# Side-chain replacements in a minibinder for a tetratricopeptide repeat protein

The target is a tetratricopeptide repeat protein from Bacillota, possibly a single domain of it.

Target sequence: MSGKKDAAPKAVLSEAIEQLNLGIEGDKGAAKTAHKMLKEICSHDPGNYLAEAYLGSATALLGRDEIDPNKRFTLVLRGLKILDRVVSQHPENIEIRIARGSVCQNLPEFYFHRHSTAVEDFSYLASRYESDKNIFSQDLYWKVLYNLGLAYKQLGRTAESESAWQKLWSVTEDPNKYRGLLKQEGFKPISQPSGRQKFRRF

Starting binder sequence: SKEEKKLFIEEMIEENVEFFQELIEEHKKKSGKDAEILEKLKKAMVKIVEAAEKDEEHVEEYNEKLISVMEKILDIIDDDDDD

Modelled complex:
């Protein structure tokens, strides 16, 4: 007999999200489990748009794991369609924007043409944090800036990429995971000639 | 390379259209719902393939149009399965 008194949909959703994160990290079985759990949640709670967004992510993730290129393509399109619908209906939701932005960022631009969508979602998220630093964590903000710069770079929008990454550099200090990633990308920060000017003796 | 990406897209256009034609046929056998609109979308896919074959310089643009049509096909099939 379970001792849990709060078997709410959120408890089941949090387990599905944990499986989805494991799937993103490479556990293909966890990706399939997440997709199955999210389908069941959406079936029993059709109004749960957060679960629907994660179902979109999980569906696209199954596509990236799929060996058959036609099934891969179809699964990615289904995942994107779900994500686009949910973002259209709930454009201010942080988690949904992260979900679509992340999926779009990881798709081949020459074939799916979705890196501009990643720019849209990550630009929105960066702007929200810069307006209210309590909206989500600083670690997520750093991730958003890194991915925004990467999406710009992949689109050939070099100046905008460098601007986003310079901002990321300015809000971090070594050692930092994202500074390491920037170095791997070959980013060269612009040192201000003197960010704090020293006063001369006069 | 640019040429390798073009060849990949051309190959995938043909294979994906075949796959979606099979999806439509399976759906028609299963329920037959929305068969008329799905046949129109199938014809639209064929026209896009024919245009892409005649104009290799714009294959990425044809792929983008094809994706739009295929999203509509999935909308219809997925909605019918929910019923």
């Amino acid at each position: 007999m379970s001792g849990k008194k709060d078997a709410a949909p959120k408890a089941v959703l949090s387990e599905a999200i944990e499986q989805l994160n494991l799937g993103i990290e490479g556990d293909k079985g966890a990706a399939k489990t997440a997709h199955k759990m999210l389908k069941e949640i959406c079936s029993h709670d059709p109004g749960n748009y957060l679960a629907e967004a994660y179902l979109g992510s999980a569906t696209a993730l199954l596509g990236r794991d799929e060996i058959d290129p036609n099934k891969r393509f179809t699964l990615v399109l289904r995942g994107l369609k779900i994500l686009d619908r949910v973002v259209s209906q709930h454009p201010e939701n942080i988690e949904i924007r992260i979900a679509r932005g992340s999926v779009c960022q990881n798709l081949p631009e020459f074939y799916f043409h979705r890196h501009s969508t990643a720019v849209e979602d990550f630009s929105y998220l960066a702007s929200r944090y810069e307006s209210d630093k309590n909206i989500f964590s600083q670690d997520l903000y750093w991730k958003v800036l890194y991915n925004l710069g990467l999406a710009y770079k992949q689109l050939g929008r070099t100046a905008e990429s460098e601007s986003a990454w310079q901002k990321l550099w300015s809000v971090t200090e070594d050692p930092n995971k994202y500074r390491g990633l920037l170095k791997q990308e070959g980013f060269k920060p612009i040192s201000q000639p003197s960010g704090r000017q020293k006063f001369r003796r006069f | 390379s640019k040429e390798e990406k073009k060849l990949f897209i051309e190959e995938m256009i043909e294979e994906n259209v075949e796959f979606f034609q099979e999806l439509i046929e399976e759906h028609k056998k299963k329920s037959g719902k929305d068969a008329e609109i799905l046949e129109k979308l199938k014809k639209a896919m064929v026209k896009i393939v024919e245009a892409a074959e005649k104009d290799e310089e714009h294959v990425e643009e044809y792929n983008e149009k094809l994706i739009s049509v295929m999203e509509k096909i999935l909308d219809i099939i997925d909605d019918d399965d929910d019923d």

All structures here are computed models of the binder with its target, and every binding outcome is a prediction from those models, not a measurement.

## Methionine in place of Leu74

Methionine in place of the binder's Leu74 weakens predicted binding. In helix 3, the leucine rests against target Thr74, Leu77 and Arg78. The methionine design has no reliable pose, but a longer, more flexible chain may fill this spot less snugly. The starting sequence remains the template, meaning the best design so far.

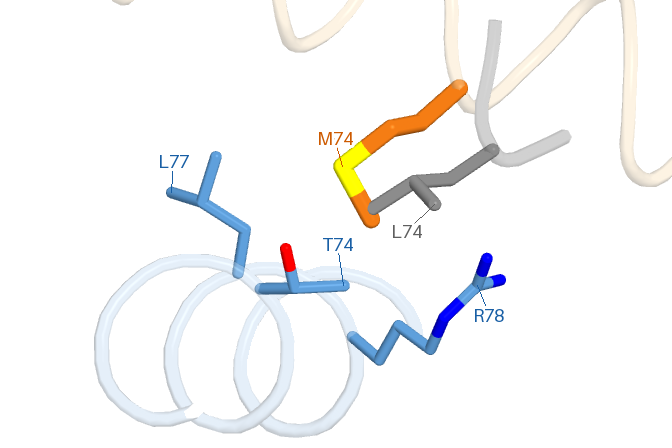
Methionine in place of Leu74 beside target Thr74, Leu77 and Arg78, with the old side chain gray, the new one orange and target residues blue. Here and below, any dashes link polar atoms that lie close in one sampled model; some don't hold up in repeat predictions, and the text doesn't count them.

## Tyrosine in place of Leu74

When tyrosine takes the place of the template's Leu74, modeled binding is greatly weakened. Again the binder's position is uncertain. Both results suggest that this site suits a compact, branched side chain, so leucine stays.

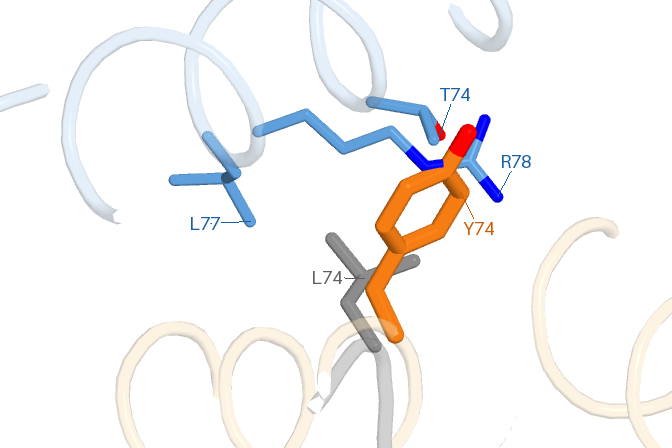
Tyrosine in place of Leu74, laid onto the template's pose, with target Thr74, Leu77 and Arg78.

## Arginine in place of Leu23

Versus the template, a design with arginine in place of Leu23 is predicted to bind worse. This helix 1 leucine has no consistent target contact, and the arginine design yields no dependable pose, so contacts leave the loss unexplained. Leucine is kept.

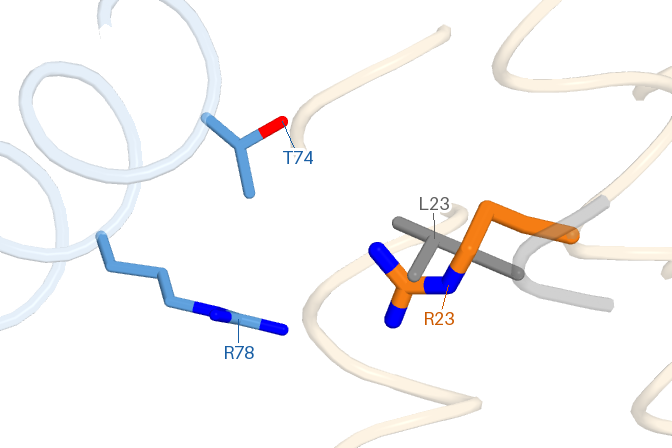
Arginine in place of Leu23, with target Thr74 and Arg78.

## Leucine in place of Ile9

Leucine in place of the binder's Ile9 improves predicted binding. Isoleucine, in helix 1, touches target Phe110, while leucine reaches target Tyr111. Binder Glu60 now meets Phe110, and binder Asn63 trades its packing against Tyr111 for a hydrogen bond to target His113. Moving the side-chain branch outward may fit this aromatic patch better, and leucine also favors helices. This design becomes the template.

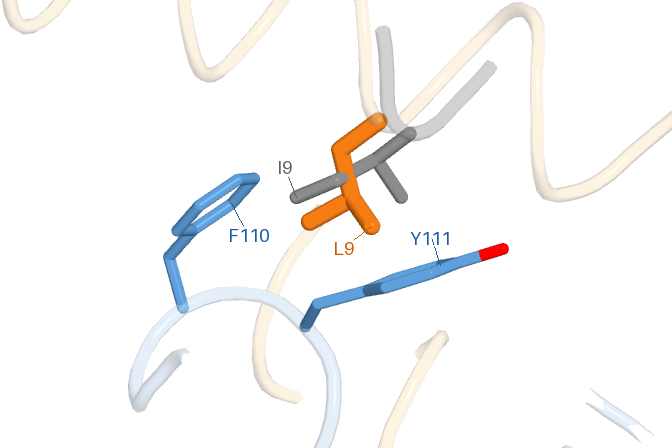
Leucine in place of Ile9, with target Phe110 and Tyr111.

## Leucine in place of Asn16

With leucine in place of the template's Asn16, modeled binding is much weaker. The helix 1 asparagine hydrogen-bonds to target Asn70 and Tyr111 and lies against Phe73. No trustworthy pose emerges for leucine, which is similar in size but cannot form those bonds, a likely reason for the drop. Asparagine stays.

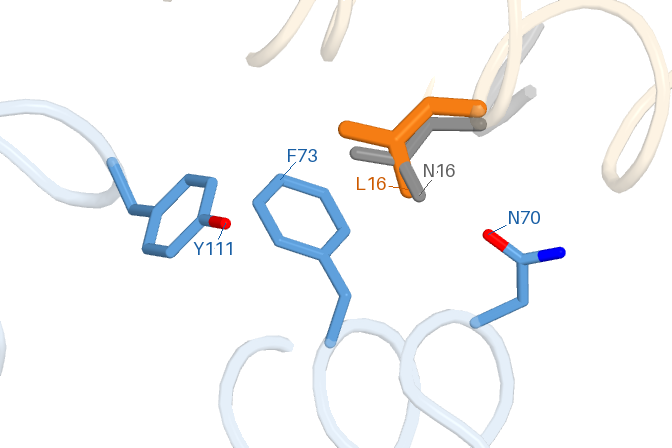
Leucine in place of Asn16, with target Asn70, Phe73 and Tyr111.

## Tryptophan in place of Leu9

Compared with the template, tryptophan in place of Leu9 is expected to bind far worse. Leucine sits against target Tyr111, whereas the tryptophan design has no well-defined placement. Its double ring is probably too bulky for a space that accepts isoleucine and leucine. The template keeps Leu9.

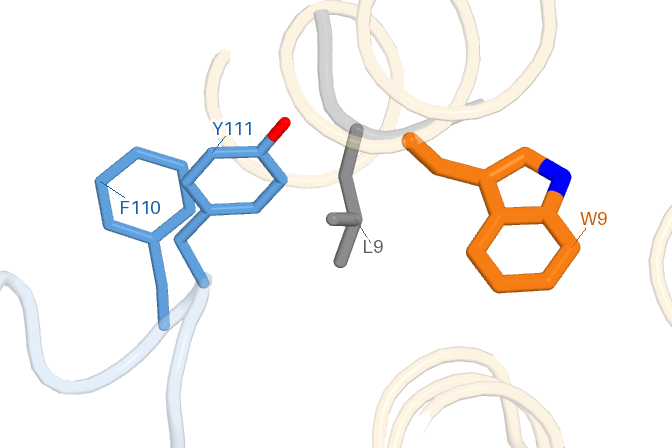
Tryptophan in place of Leu9, laid onto the template's pose, with target Phe110 and Tyr111.

## Tyrosine in place of Phe20

Tyrosine in place of the binder's Phe20 strengthens predicted binding. The helix 1 ring keeps its contact with target Phe73 and now both touches and hydrogen-bonds to target Thr74. The added hydroxyl plausibly supplies a polar partner without sacrificing aromatic packing.

Elsewhere, binder Phe19 gains target Lys71, binder Leu74 exchanges a contact with target Lys81 for one with Thr74, and binder Glu71 no longer lies close to the like-charged target Asp84. Tyr20 joins Leu9 in the template.

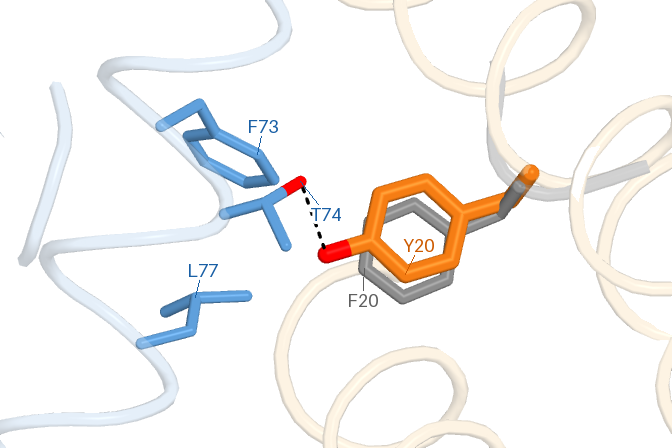
Tyrosine in place of Phe20, with target Phe73, Thr74 and Leu77.

## Glutamine in place of Glu60

When glutamine is introduced in place of the template's Glu60, computed binding falls sharply. The helix 3 glutamate lies against target Phe110 and has a backbone hydrogen bond with His113. Glutamine touches both but lacks that bond.

Binder Met12 gains target Phe73, but binder Lys5 loses Phe110, and Leu9, which touches both Phe110 and Tyr111 in the template, loses both. Removing the charge may shift how helix 1 sits on these rings. Glutamate stays.

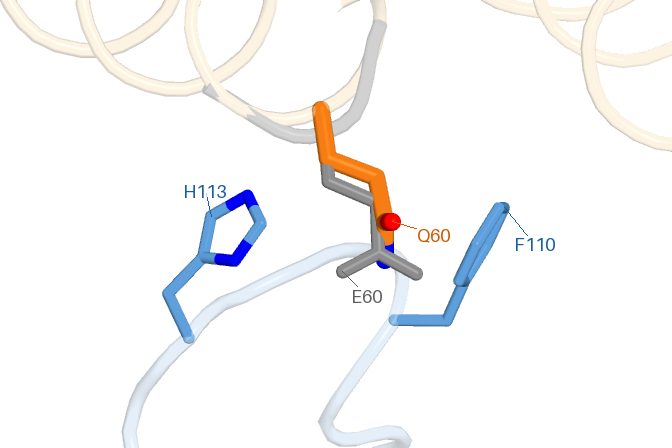
Glutamine in place of Glu60, with target Phe110 and His113.

## Leucine in place of Phe19

Versus the template, leucine in place of Phe19 is predicted to bind far worse. The helix 1 phenylalanine touches target Asn70 and Lys71. Leucine reaches only Asn70, and binder Tyr20 stops packing against target Thr74. A broad ring may be needed to support this stretch of the interface, and the replacement is dropped.

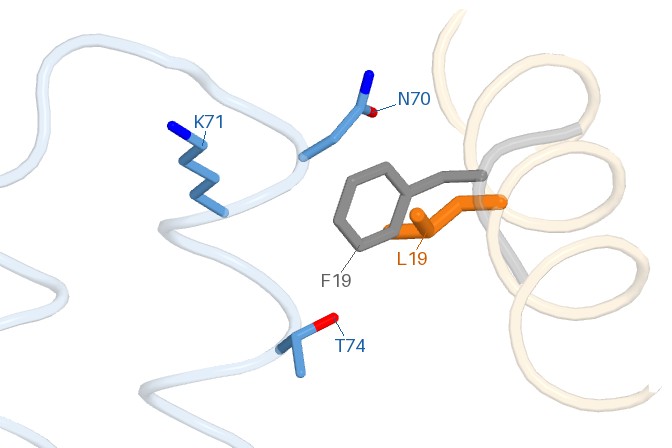
Leucine in place of Phe19, with target Asn70, Lys71 and Thr74.

## Tyrosine in place of Phe19

Tyrosine in place of the binder's Phe19 greatly improves predicted binding. Like leucine, it touches target Asn70 but not Lys71, so losing Lys71 cannot by itself explain the leucine result. Binder Asp75 gains packing against target Lys81.

The series suggests a preference for an aromatic ring, though the contacts do not account for so large a gain from the hydroxyl. Tyr19 enters the template.

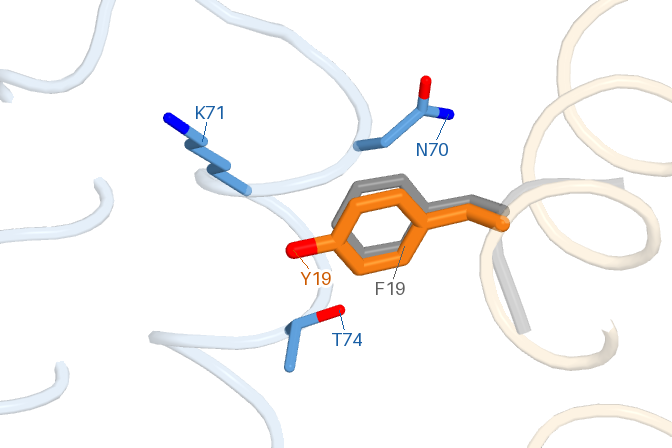
Tyrosine in place of Phe19, with target Asn70, Lys71 and Thr74.

## Leucine in place of Asn16, alongside Tyr19 and Tyr20

When leucine takes the place of Asn16 in the updated template, modeled binding is again greatly weakened. This time there is a pose to inspect: leucine touches target Asn70 and Phe73, but the hydrogen bonds to Asn70 and Tyr111 are gone.

Binder Glu71 gains target Leu77, while binder Met12, Tyr20 and Glu60 lose target Pro69, Phe73 and Phe110, respectively. The asparagine's bonds appear to align the surrounding packing, and it is retained.

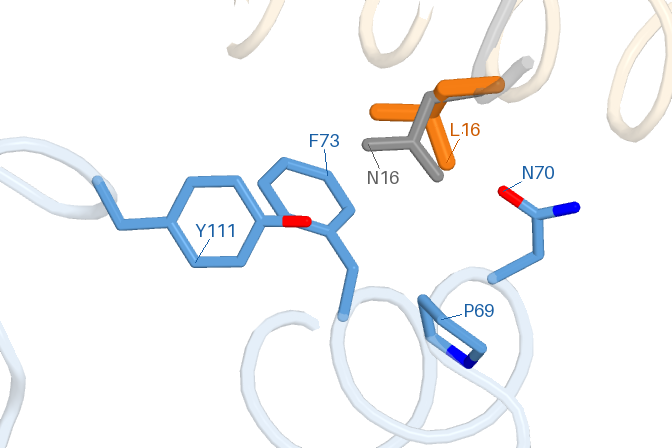
Leucine in place of Asn16, with target Pro69, Asn70, Phe73 and Tyr111.

## Threonine in place of Ser31

Relative to the template, threonine in place of Ser31 is expected to bind far worse. Neither residue makes a lasting target contact from this binder loop. Binder Asp75 loses its packing against target Lys81, which hardly explains so large a drop. Serine stays.

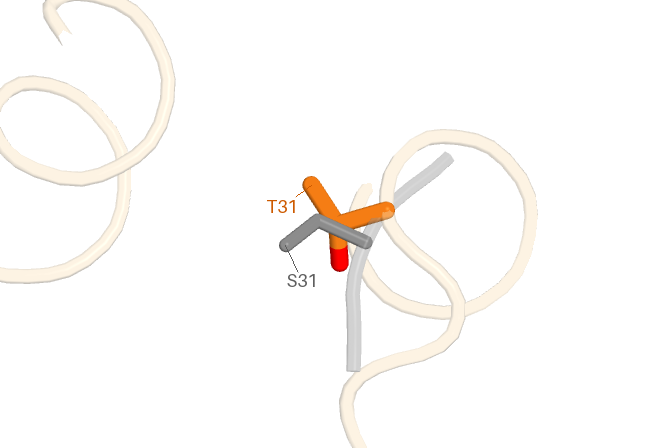
Threonine in place of Ser31, with no target residue near enough to be drawn.

## Serine in place of Asn63

Serine in place of the binder's Asn63 severely weakens predicted binding. From helix 3, asparagine hydrogen-bonds to the backbone of target Tyr111 and to His113. The serine design has no reliable pose, and its short side chain probably cannot bridge both partners. The template is unchanged.

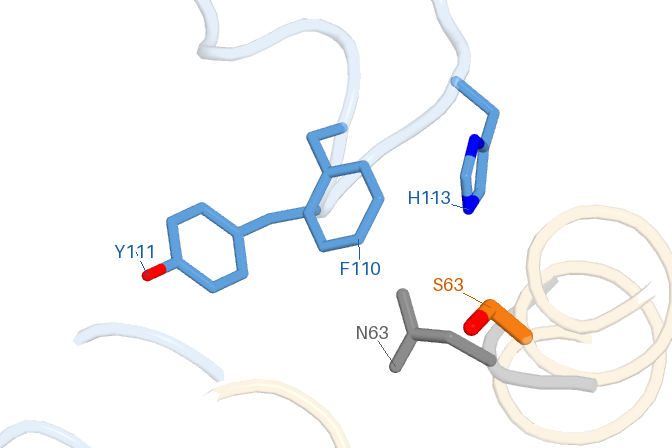
Serine in place of Asn63, with target Phe110, Tyr111 and His113.

## Phenylalanine in place of Met12

With phenylalanine in place of the template's Met12, computed binding is much weaker. The helix 1 methionine lies against target Pro69 and Tyr111. Phenylalanine keeps Tyr111 but exchanges Pro69 for Phe73, while binder Lys5 loses target Phe110 and Leu9 loses both Phe110 and Tyr111. The rigid ring may push the start of the helix away from the target. Methionine is kept.

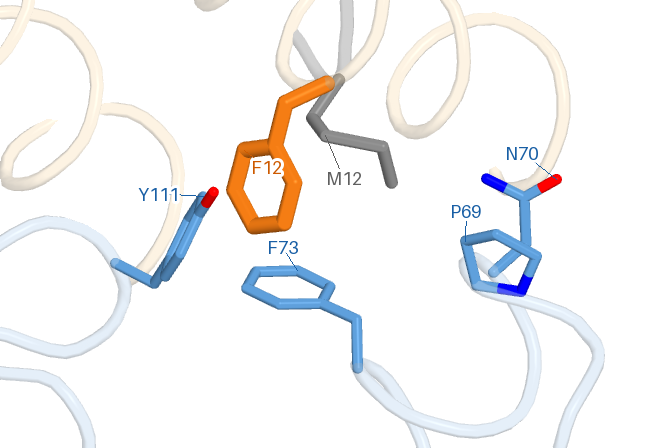
Phenylalanine in place of Met12, with target Pro69, Asn70, Phe73 and Tyr111.

## Tyrosine in place of Glu64

Versus the template, tyrosine in place of Glu64 is predicted to bind about equally well. Both side chains touch target His113 from helix 3, suggesting that this contact does not depend on charge. Binder Asp75 loses its packing against target Lys81, here without evident cost. Glutamate remains.

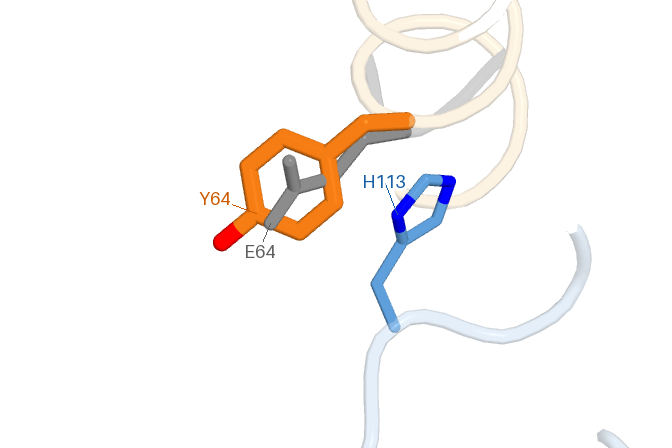
Tyrosine in place of Glu64, with target His113.

## The best design and what the target favors

The best design has leucine in place of Ile9 and tyrosines in place of Phe19 and Phe20. It has a confidently modeled interface and is predicted to bind far better than the starting binder.

Final binder sequence: SKEEKKLFLEEMIEENVEYYQELIEEHKKKSGKDAEILEKLKKAMVKIVEAAEKDEEHVEEYNEKLISVMEKILDIIDDDDDD

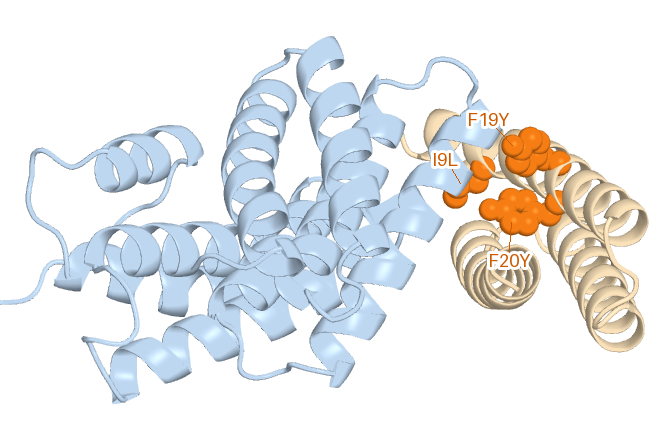
The whole final complex, with the target pale blue, the binder pale orange and the side chains that differ from the start as orange spheres.

The predictions favor closely fitted hydrophobic side chains around target Pro69, Phe110 and Tyr111, with leucine at binder position 9 and flexible methionine at 12, alongside Phe8. They favor tyrosine at binder position 19, against target Asn70, and at 20, against Phe73 and Thr74. Compact leucine is preferred at binder position 74, beside target Leu77.

Among the binder's polar residues, the models favor Asn16 for hydrogen bonds to target Asn70 and Tyr111, Asn63 for bonds to the Tyr111 backbone and His113, and glutamate at 60, beside Phe110. Position 64 tolerates glutamate or tyrosine.

Other contacts are present but untested. Binder Ile67 and Met70 cover target Phe73, binder Asp75 and Asp78 form salt bridges with target Lys81, and Asp78 also pairs with target Arg78. Binder Glu71 is again near target Asp84, a possible repulsion.

The predictions argue against tryptophan at binder position 9, phenylalanine at 12, methionine or tyrosine at 74, leucine at 16 or 19, glutamine at 60 and serine at 63. They also disfavor arginine at 23 and threonine at 31, even though the original residues there make no consistent contact with the target.